# A minibinder against a bacterial YCII-related domain protein

The starting design is a 91-residue minibinder that meets its target, a bacterial YCII-related domain-containing protein, through a loop and its second and third helices.

Target sequence: MCLHAKVSAMAKYLISFPSAAMVVPDDEWEAVGRDSHAVIEEAKAAGVYVFGGGIDEDTPPVLVSADGTVAVGGYPWAPPLDGGFTVLELPSREEAIAWAARIANACRCNQELRVFQFDPQS

Starting design: MPSSSNRREARKLLREYRRFERRADRFFKREKRIARRGGSGGSILSSNPLLNFFARQFKKSVKRAQRELRRTGDVDEGRRKLRAWKRVVRN

The two are predicted to dock like this:
């Protein structure tokens, strides 16, 4: 029988989509704004919201070396990061999939789901 | 190809698009300012953590439509889109 510790293991999940995945018909912008706002407010009310935001594509990434040298751009062999990101803290992958589906519905685009490894000092 | 009368109407609508772009810019600047102060008094966008992302994608959509209007002269479609977008940035 299972009231064992697995039920209470909270983890942080990254829910994201690249900018190209969001294709909004011109007359649906008002609804997407409303629906994405509502799903984030639900996550806040449920106490699971950690962070959300979009990458600022107008600020180019830089590569910073250990000696502080700065080069414009990211790693040339890696895809650039763009798009929207939401971090939720949740007790299971099943709950994270359910939240990602609600966010996908609100934003009108599929969401990538990743989990951060547990770090006891975070 | 658009007629000369359509080209004149399209140029007039393009000026409305440029004015709308300034209106949208002011709206999103205001929403971002309100968001930094906790979101009170703004639209529902000011409490949306994706506000900056939505503003960018919205402006890209307007720019794309502007280029298409310049290329095609399709005033009816251009005006339909502008009406829809005005609902997004109204106060």

The binder's loop, from Ile44 to Leu50, lies against the target helix carrying Ser36, His37 and Ile40 and reaches the glycine-rich strands nearby. Helix 2 sets Phe53, Phe54, Gln57 and Phe58 against a largely hydrophobic surface that includes target Phe17, Met22 and Trp29. Helix 3 covers the target's acidic Asp26, Asp27 and Glu30.

All structures and effects described here are predictions from a structural model, plausible but untested by experiment. Each mutant carries one substitution in the binder and is compared with the reference, the best design up to that point.

## 1. Arginine in place of Gln57

With arginine in place of Gln57, in helix 2, predicted binding is improved. The glutamine only rests against target Trp29. Arginine keeps that contact and reaches target Ser19, packing against it and hydrogen bonding to its backbone, while binder Ser61 gains a hydrogen bond to target Asp26. The new backbone anchor is a likely source of the gain. This mutant becomes the reference.

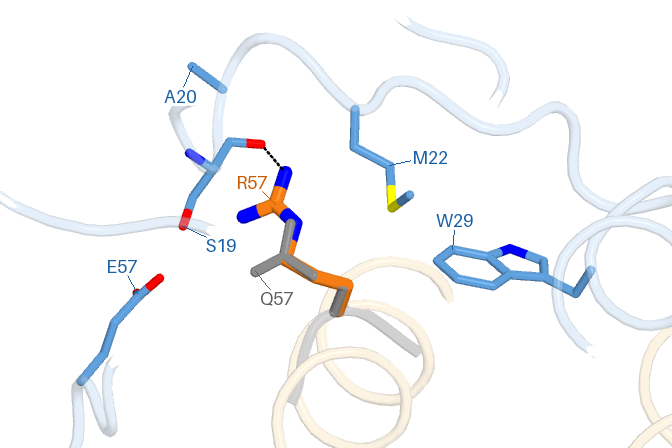
Arginine (orange) in place of Gln57 (gray), with target Ser19, Ala20, Met22, Trp29 and Glu57 in blue. The close-ups each come from a single predicted structure, whose polar contacts are dashed; some don't hold up in repeat predictions, and the text doesn't count them.

## 2. Leucine in place of Lys60

Leucine in place of Lys60 leaves predicted binding essentially unchanged. Neither side chain makes a lasting contact with the target from this helix 2 position, which probably explains why trading a charge for a hydrophobic group matters so little. Lys60 stays.

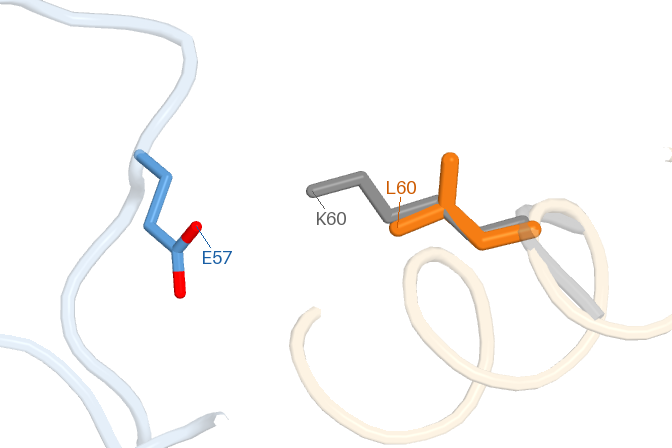
Leucine in place of Lys60, shown with target Glu57.

## 3. Glycine in place of Ser47

Predicted affinity is about the same with glycine in place of Ser47, in the loop. The serine's hydrogen bond to target His37 goes, and glycine only grazes the surface. Its neighbours adjust, perhaps enough to compensate: binder Ile44 stops packing against target His37, but binder Asn48 takes that up and the backbone of binder Ser46 supplies a hydrogen bond. The reference keeps serine.

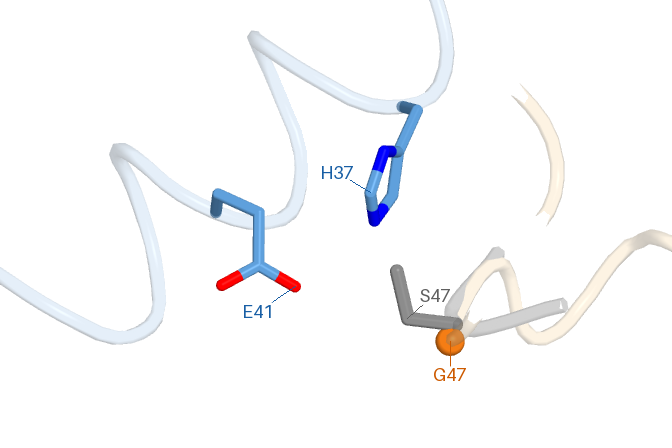
Glycine in place of Ser47, with target His37 and Glu41.

## 4. Arginine in place of Ala84

Arginine in place of Ala84, in helix 3, reduces predicted binding. A positive charge beside target Asp27 looks attractive, yet the arginine merely lies against it, as alanine does, and forms no salt bridge. Farther off, binder Ile44 loses contact with target Arg34. These changes do not clearly explain the loss, and alanine is retained.

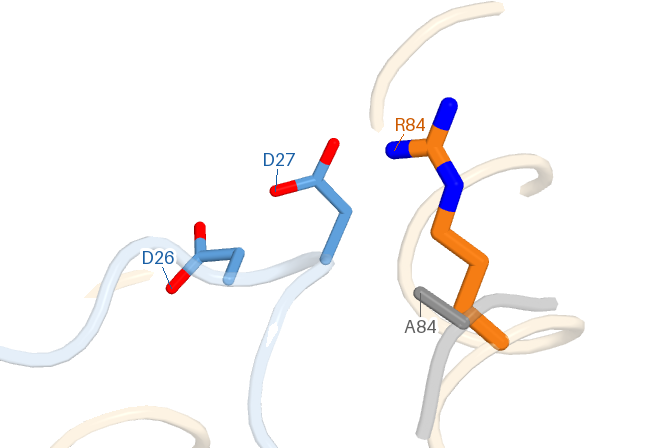
Arginine in place of Ala84, with target Asp26 and Asp27.

## 5. Alanine in place of Phe58

Predicted affinity is far lower with alanine in place of Phe58. In the reference, this helix 2 ring packs against target Trp29; with only a methyl group there, the model cannot place the binder reliably. The aromatic contact seems important for seating the binder, although there are no trustworthy new contacts to compare. Phe58 stays.

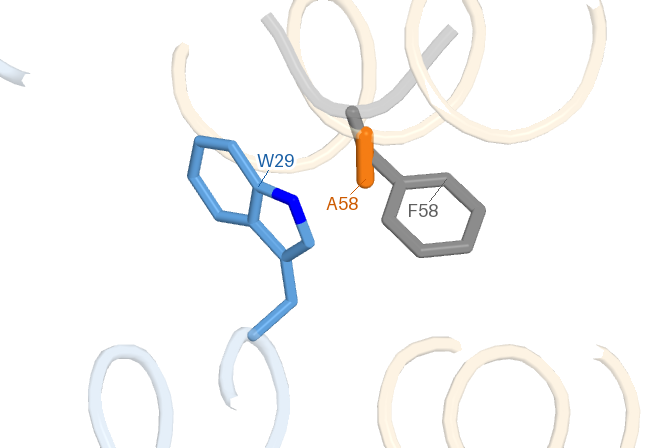
Alanine in place of Phe58, with target Trp29.

## 6. Glutamine in place of Pro49

Putting glutamine in place of Pro49, in the loop, lowers predicted affinity. Proline sits against target Ile40 and Gly52. Glutamine keeps the glycine contact and makes a main-chain hydrogen bond with target Gly54, but leaves Ile40. A flexible polar side chain is probably a poor match for that nonpolar spot, and the substitution is dropped.

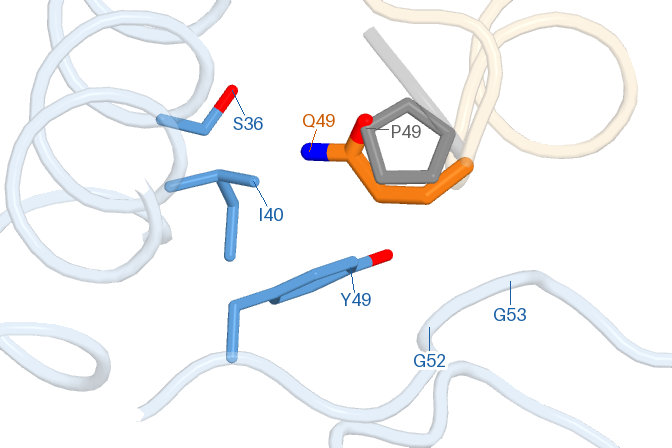
Glutamine in place of Pro49, with target Ser36, Ile40, Tyr49, Gly52 and Gly53.

## 7. Histidine in place of Arg56

With histidine in place of Arg56, predicted binding is effectively unchanged. From helix 2, arginine forms salt bridges with target Glu57 and Asp58. Histidine gives these up but still packs against the glutamate and hydrogen bonds to it, so a polar partner appears sufficient at this acidic edge. Arg56 remains in the reference.

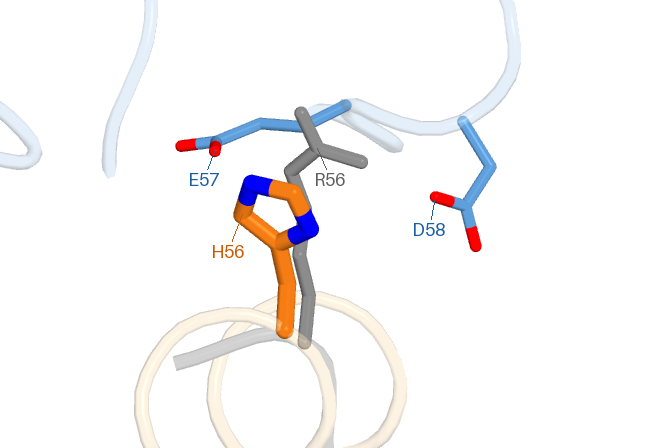
Histidine in place of Arg56, with target Glu57 and Asp58.

## 8. Leucine in place of Phe58

Predicted binding is reduced by leucine in place of Phe58, though less severely than by alanine. Without the phenyl ring against target Trp29, the binder's placement is again uncertain. Aliphatic bulk may recover part of what the ring provides, but its broad, flat face seems to suit the tryptophan better. Phenylalanine is kept.

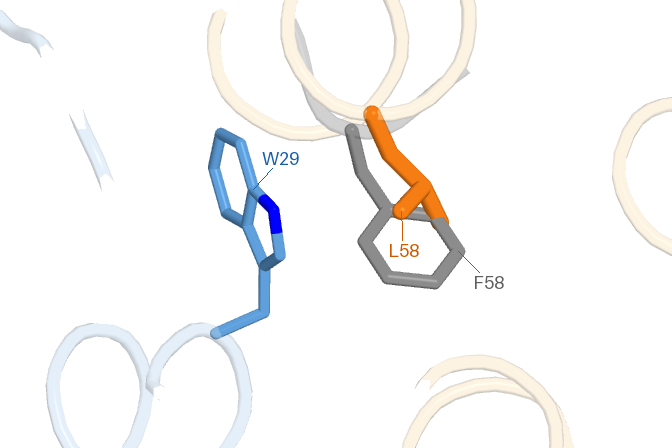
Leucine in place of Phe58, with target Trp29.

## 9. Valine in place of Pro49

Valine in place of Pro49 makes little difference to predicted affinity. It preserves the packing against target Ile40 and Gly52, adds target Gly53, and forms the main-chain hydrogen bond with target Gly54. Glutamine makes that bond too and fares worse, which suggests that nonpolar contact with Ile40 is what counts. The reference keeps proline.

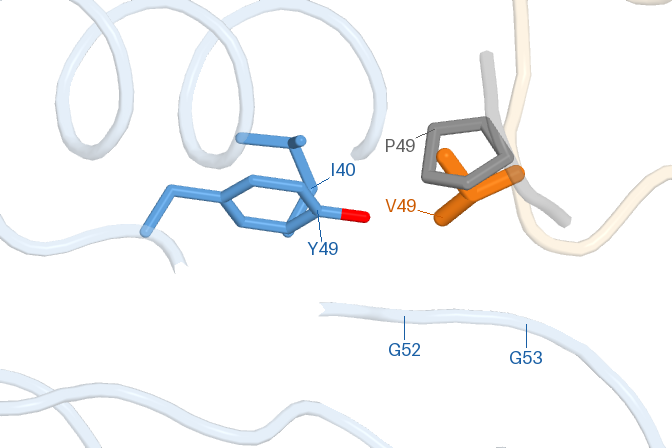
Valine in place of Pro49, with target Ile40, Tyr49, Gly52 and Gly53.

## 10. Valine in place of Arg57

With valine in place of Arg57, predicted affinity is lower. Valine touches target Met22 and Trp29, but its side chain cannot hydrogen bond to the backbone of target Ser19. Binder Ser61 also loses its contacts, and binder Glu77 comes close to the like-charged target Asp26. A new salt bridge from binder Arg80 to that aspartate apparently does not make up the difference. Arg57 stays.

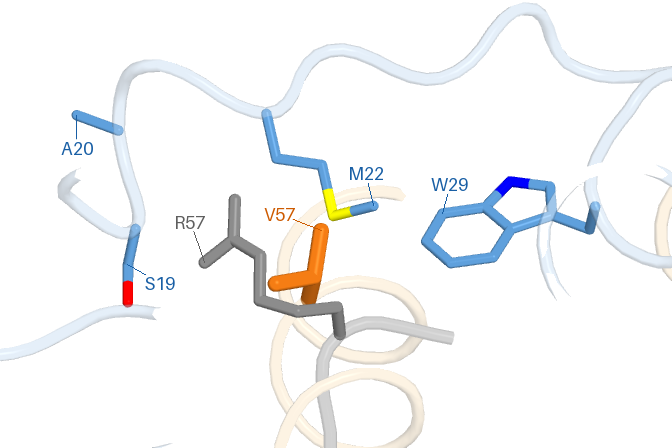
Valine in place of Arg57, with target Ser19, Ala20, Met22 and Trp29.

## 11. Alanine in place of Ser61

Predicted binding holds steady with alanine in place of Ser61, in helix 2. Alanine still lies against target Trp29 but has no hydroxyl to offer target Asp26. That hydrogen bond therefore looks dispensable, and is unlikely to account for the gain in the first mutant. Serine is retained.

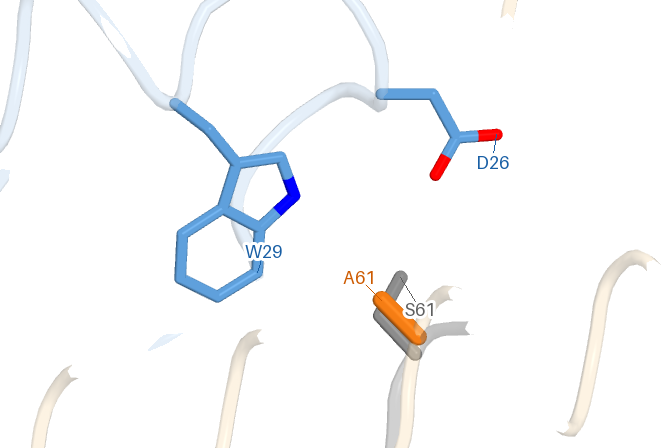
Alanine in place of Ser61, with target Asp26 and Trp29.

## 12. Valine in place of Phe53

Valine in place of Phe53, in helix 2, greatly improves predicted binding. The phenylalanine contacts target Phe17, Ser19, Met22 and Gly83. Valine keeps Phe17 and Gly83, adds target Gly54, and withdraws from Ser19 and Met22. Binder Arg57 now packs against target Ala20 and Met22 as well, and hydrogen bonds to the Met22 backbone. A reasonable reading is that the ring crowds this site, and the smaller side chain lets the arginine settle in. This mutant becomes the reference.

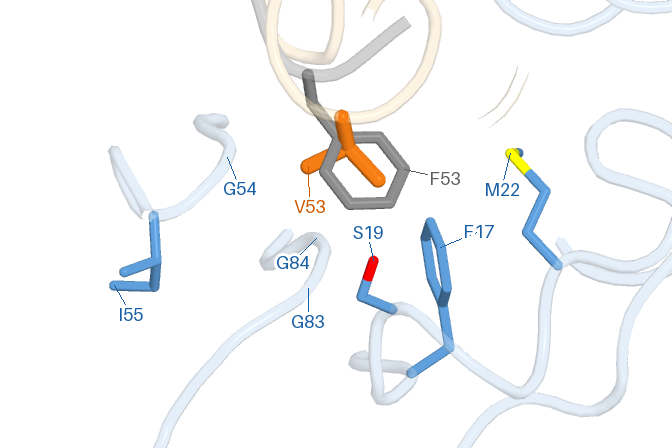
Valine in place of Phe53, with target residues including Phe17, Ser19, Met22, Gly54 and Gly83.

## 13. Phenylalanine in place of Trp85

Phenylalanine in place of Trp85, in helix 3, leaves predicted affinity much as it is. The smaller ring keeps the contact with target Asp26 and also meets target Trp29, while binder Ser61 loses its hydrogen bond. Either aromatic seems to serve, and Trp85 stays.

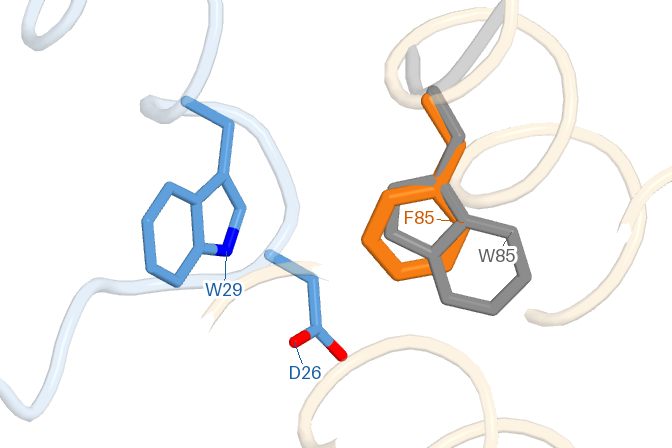
Phenylalanine in place of Trp85, with target Asp26 and Trp29.

## 14. Tryptophan in place of Leu50

Predicted binding is reduced with tryptophan in place of Leu50, in the loop. Leucine touches only target Gly84, whereas the indole also reaches target Ser36, Ile40, Gly53, Ile103 and Cys107 and hydrogen bonds to the backbone of target Phe85. The loop rearranges, however: binder Asn48 loses its hydrogen bond to target Ser36, and binder Ser47 trades its side-chain bond to target His37 for a backbone one. Accommodating the ring may cost more than its contacts return. Leucine is kept.

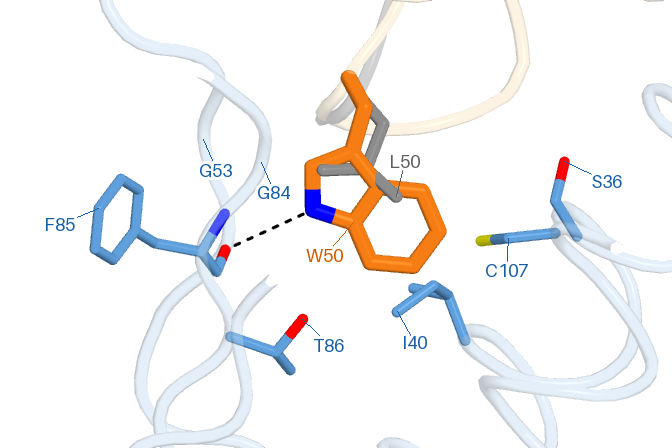
Tryptophan in place of Leu50, with target residues including Ser36, Ile40, Gly84, Phe85 and Cys107.

## 15. Glutamine in place of Arg57

Glutamine in place of Arg57 restores the starting residue, and predicted binding is about unchanged. With Val53 in the binder, glutamine hydrogen bonds to the backbone of target Ser19 and Met22 just as arginine does, missing only the contact with target Ala20. It makes no such bonds alongside the original Phe53, so reaching this backbone seems to matter more than carrying a charge. The reference keeps arginine.

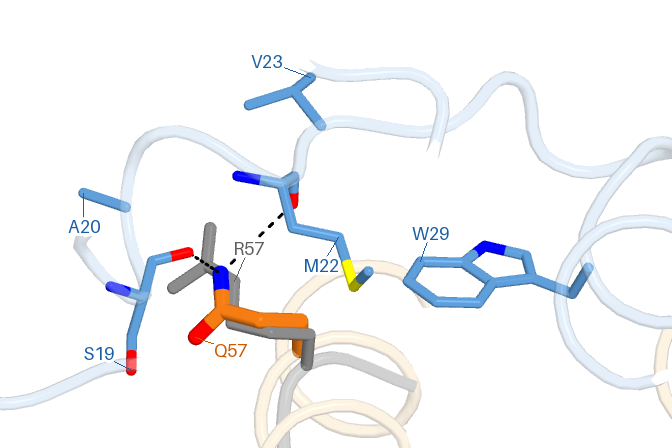
Glutamine in place of Arg57, with target Ser19, Ala20, Met22, Val23 and Trp29.

## 16. Asparagine in place of Ser61

Asparagine in place of Ser61 gives lower predicted affinity. Like serine, it hydrogen bonds to target Asp26 and rests on target Trp29, so its own contacts do not explain the result. Binder Glu77 does approach target Asp26, as in mutant 10, and repulsion between them may contribute. Ser61 stays.

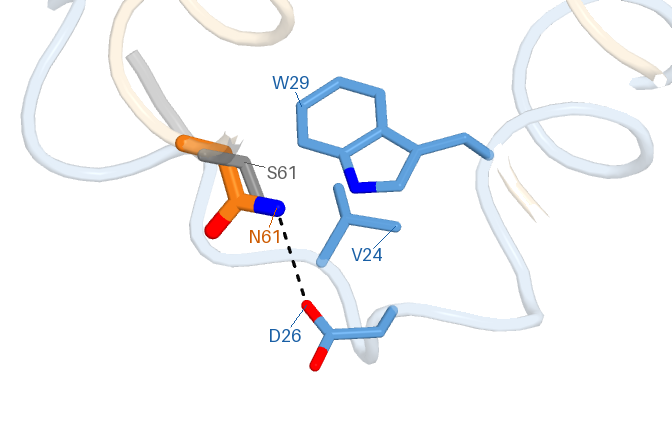
Asparagine in place of Ser61, with target Val24, Asp26 and Trp29.

## 17. Leucine in place of Arg57

With leucine in place of Arg57, predicted binding is reduced. Leucine packs against target Ser19, Met22 and Trp29, as glutamine does in the same background, but lacks the hydrogen bonds to the target backbone. The comparison points to those bonds as this position's main contribution. Arginine is retained.

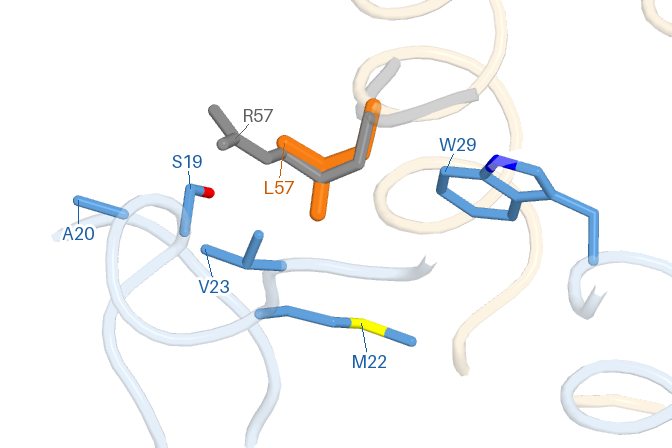
Leucine in place of Arg57, with target Ser19, Ala20, Met22, Val23 and Trp29.

## The final design and what the target favors

The best design is mutant 12, which carries arginine in place of Gln57 and valine in place of Phe53. Its predicted affinity is far higher than that of the start, and its interface is modelled with confidence.

Final design: MPSSSNRREARKLLREYRRFERRADRFFKREKRIARRGGSGGSILSSNPLLNVFARRFKKSVKRAQRELRRTGDVDEGRRKLRAWKRVVRN

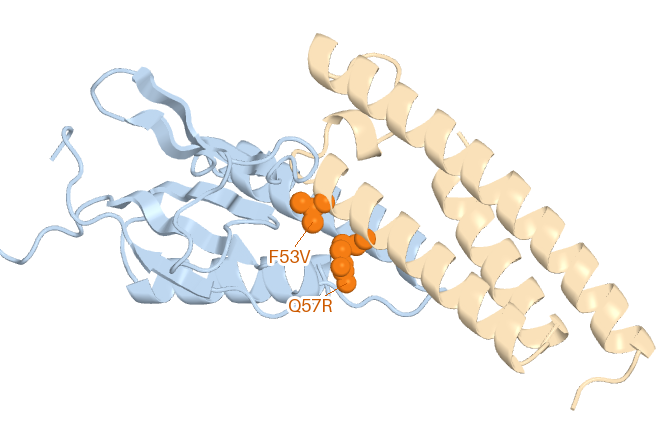
The final complex, with the target in pale blue, the binder in pale orange, and binder Val53 and Arg57 as orange spheres.

The predictions favor an interface built around binder helix 2: a compact hydrophobic residue at position 53, a long hydrogen-bond donor at 57 that reaches the backbone of target Ser19 and Met22, and phenylalanine at 58 against target Trp29. In support, they favor proline or valine at binder position 49 against target Ile40, leucine over tryptophan at 50, and small residues at 61 and 84. Binder positions 47, 56, 60 and 85 each tolerate the one alternative tried.

The changes to avoid in the binder, on these predictions, are removing the ring at 58, restoring it at 53, putting a purely hydrophobic side chain at 57 or glutamine at 49, and adding bulk at 50, 61 or 84. This surface appears to reward side chains that fit and leave their neighbours room, more than those that simply touch more of the target.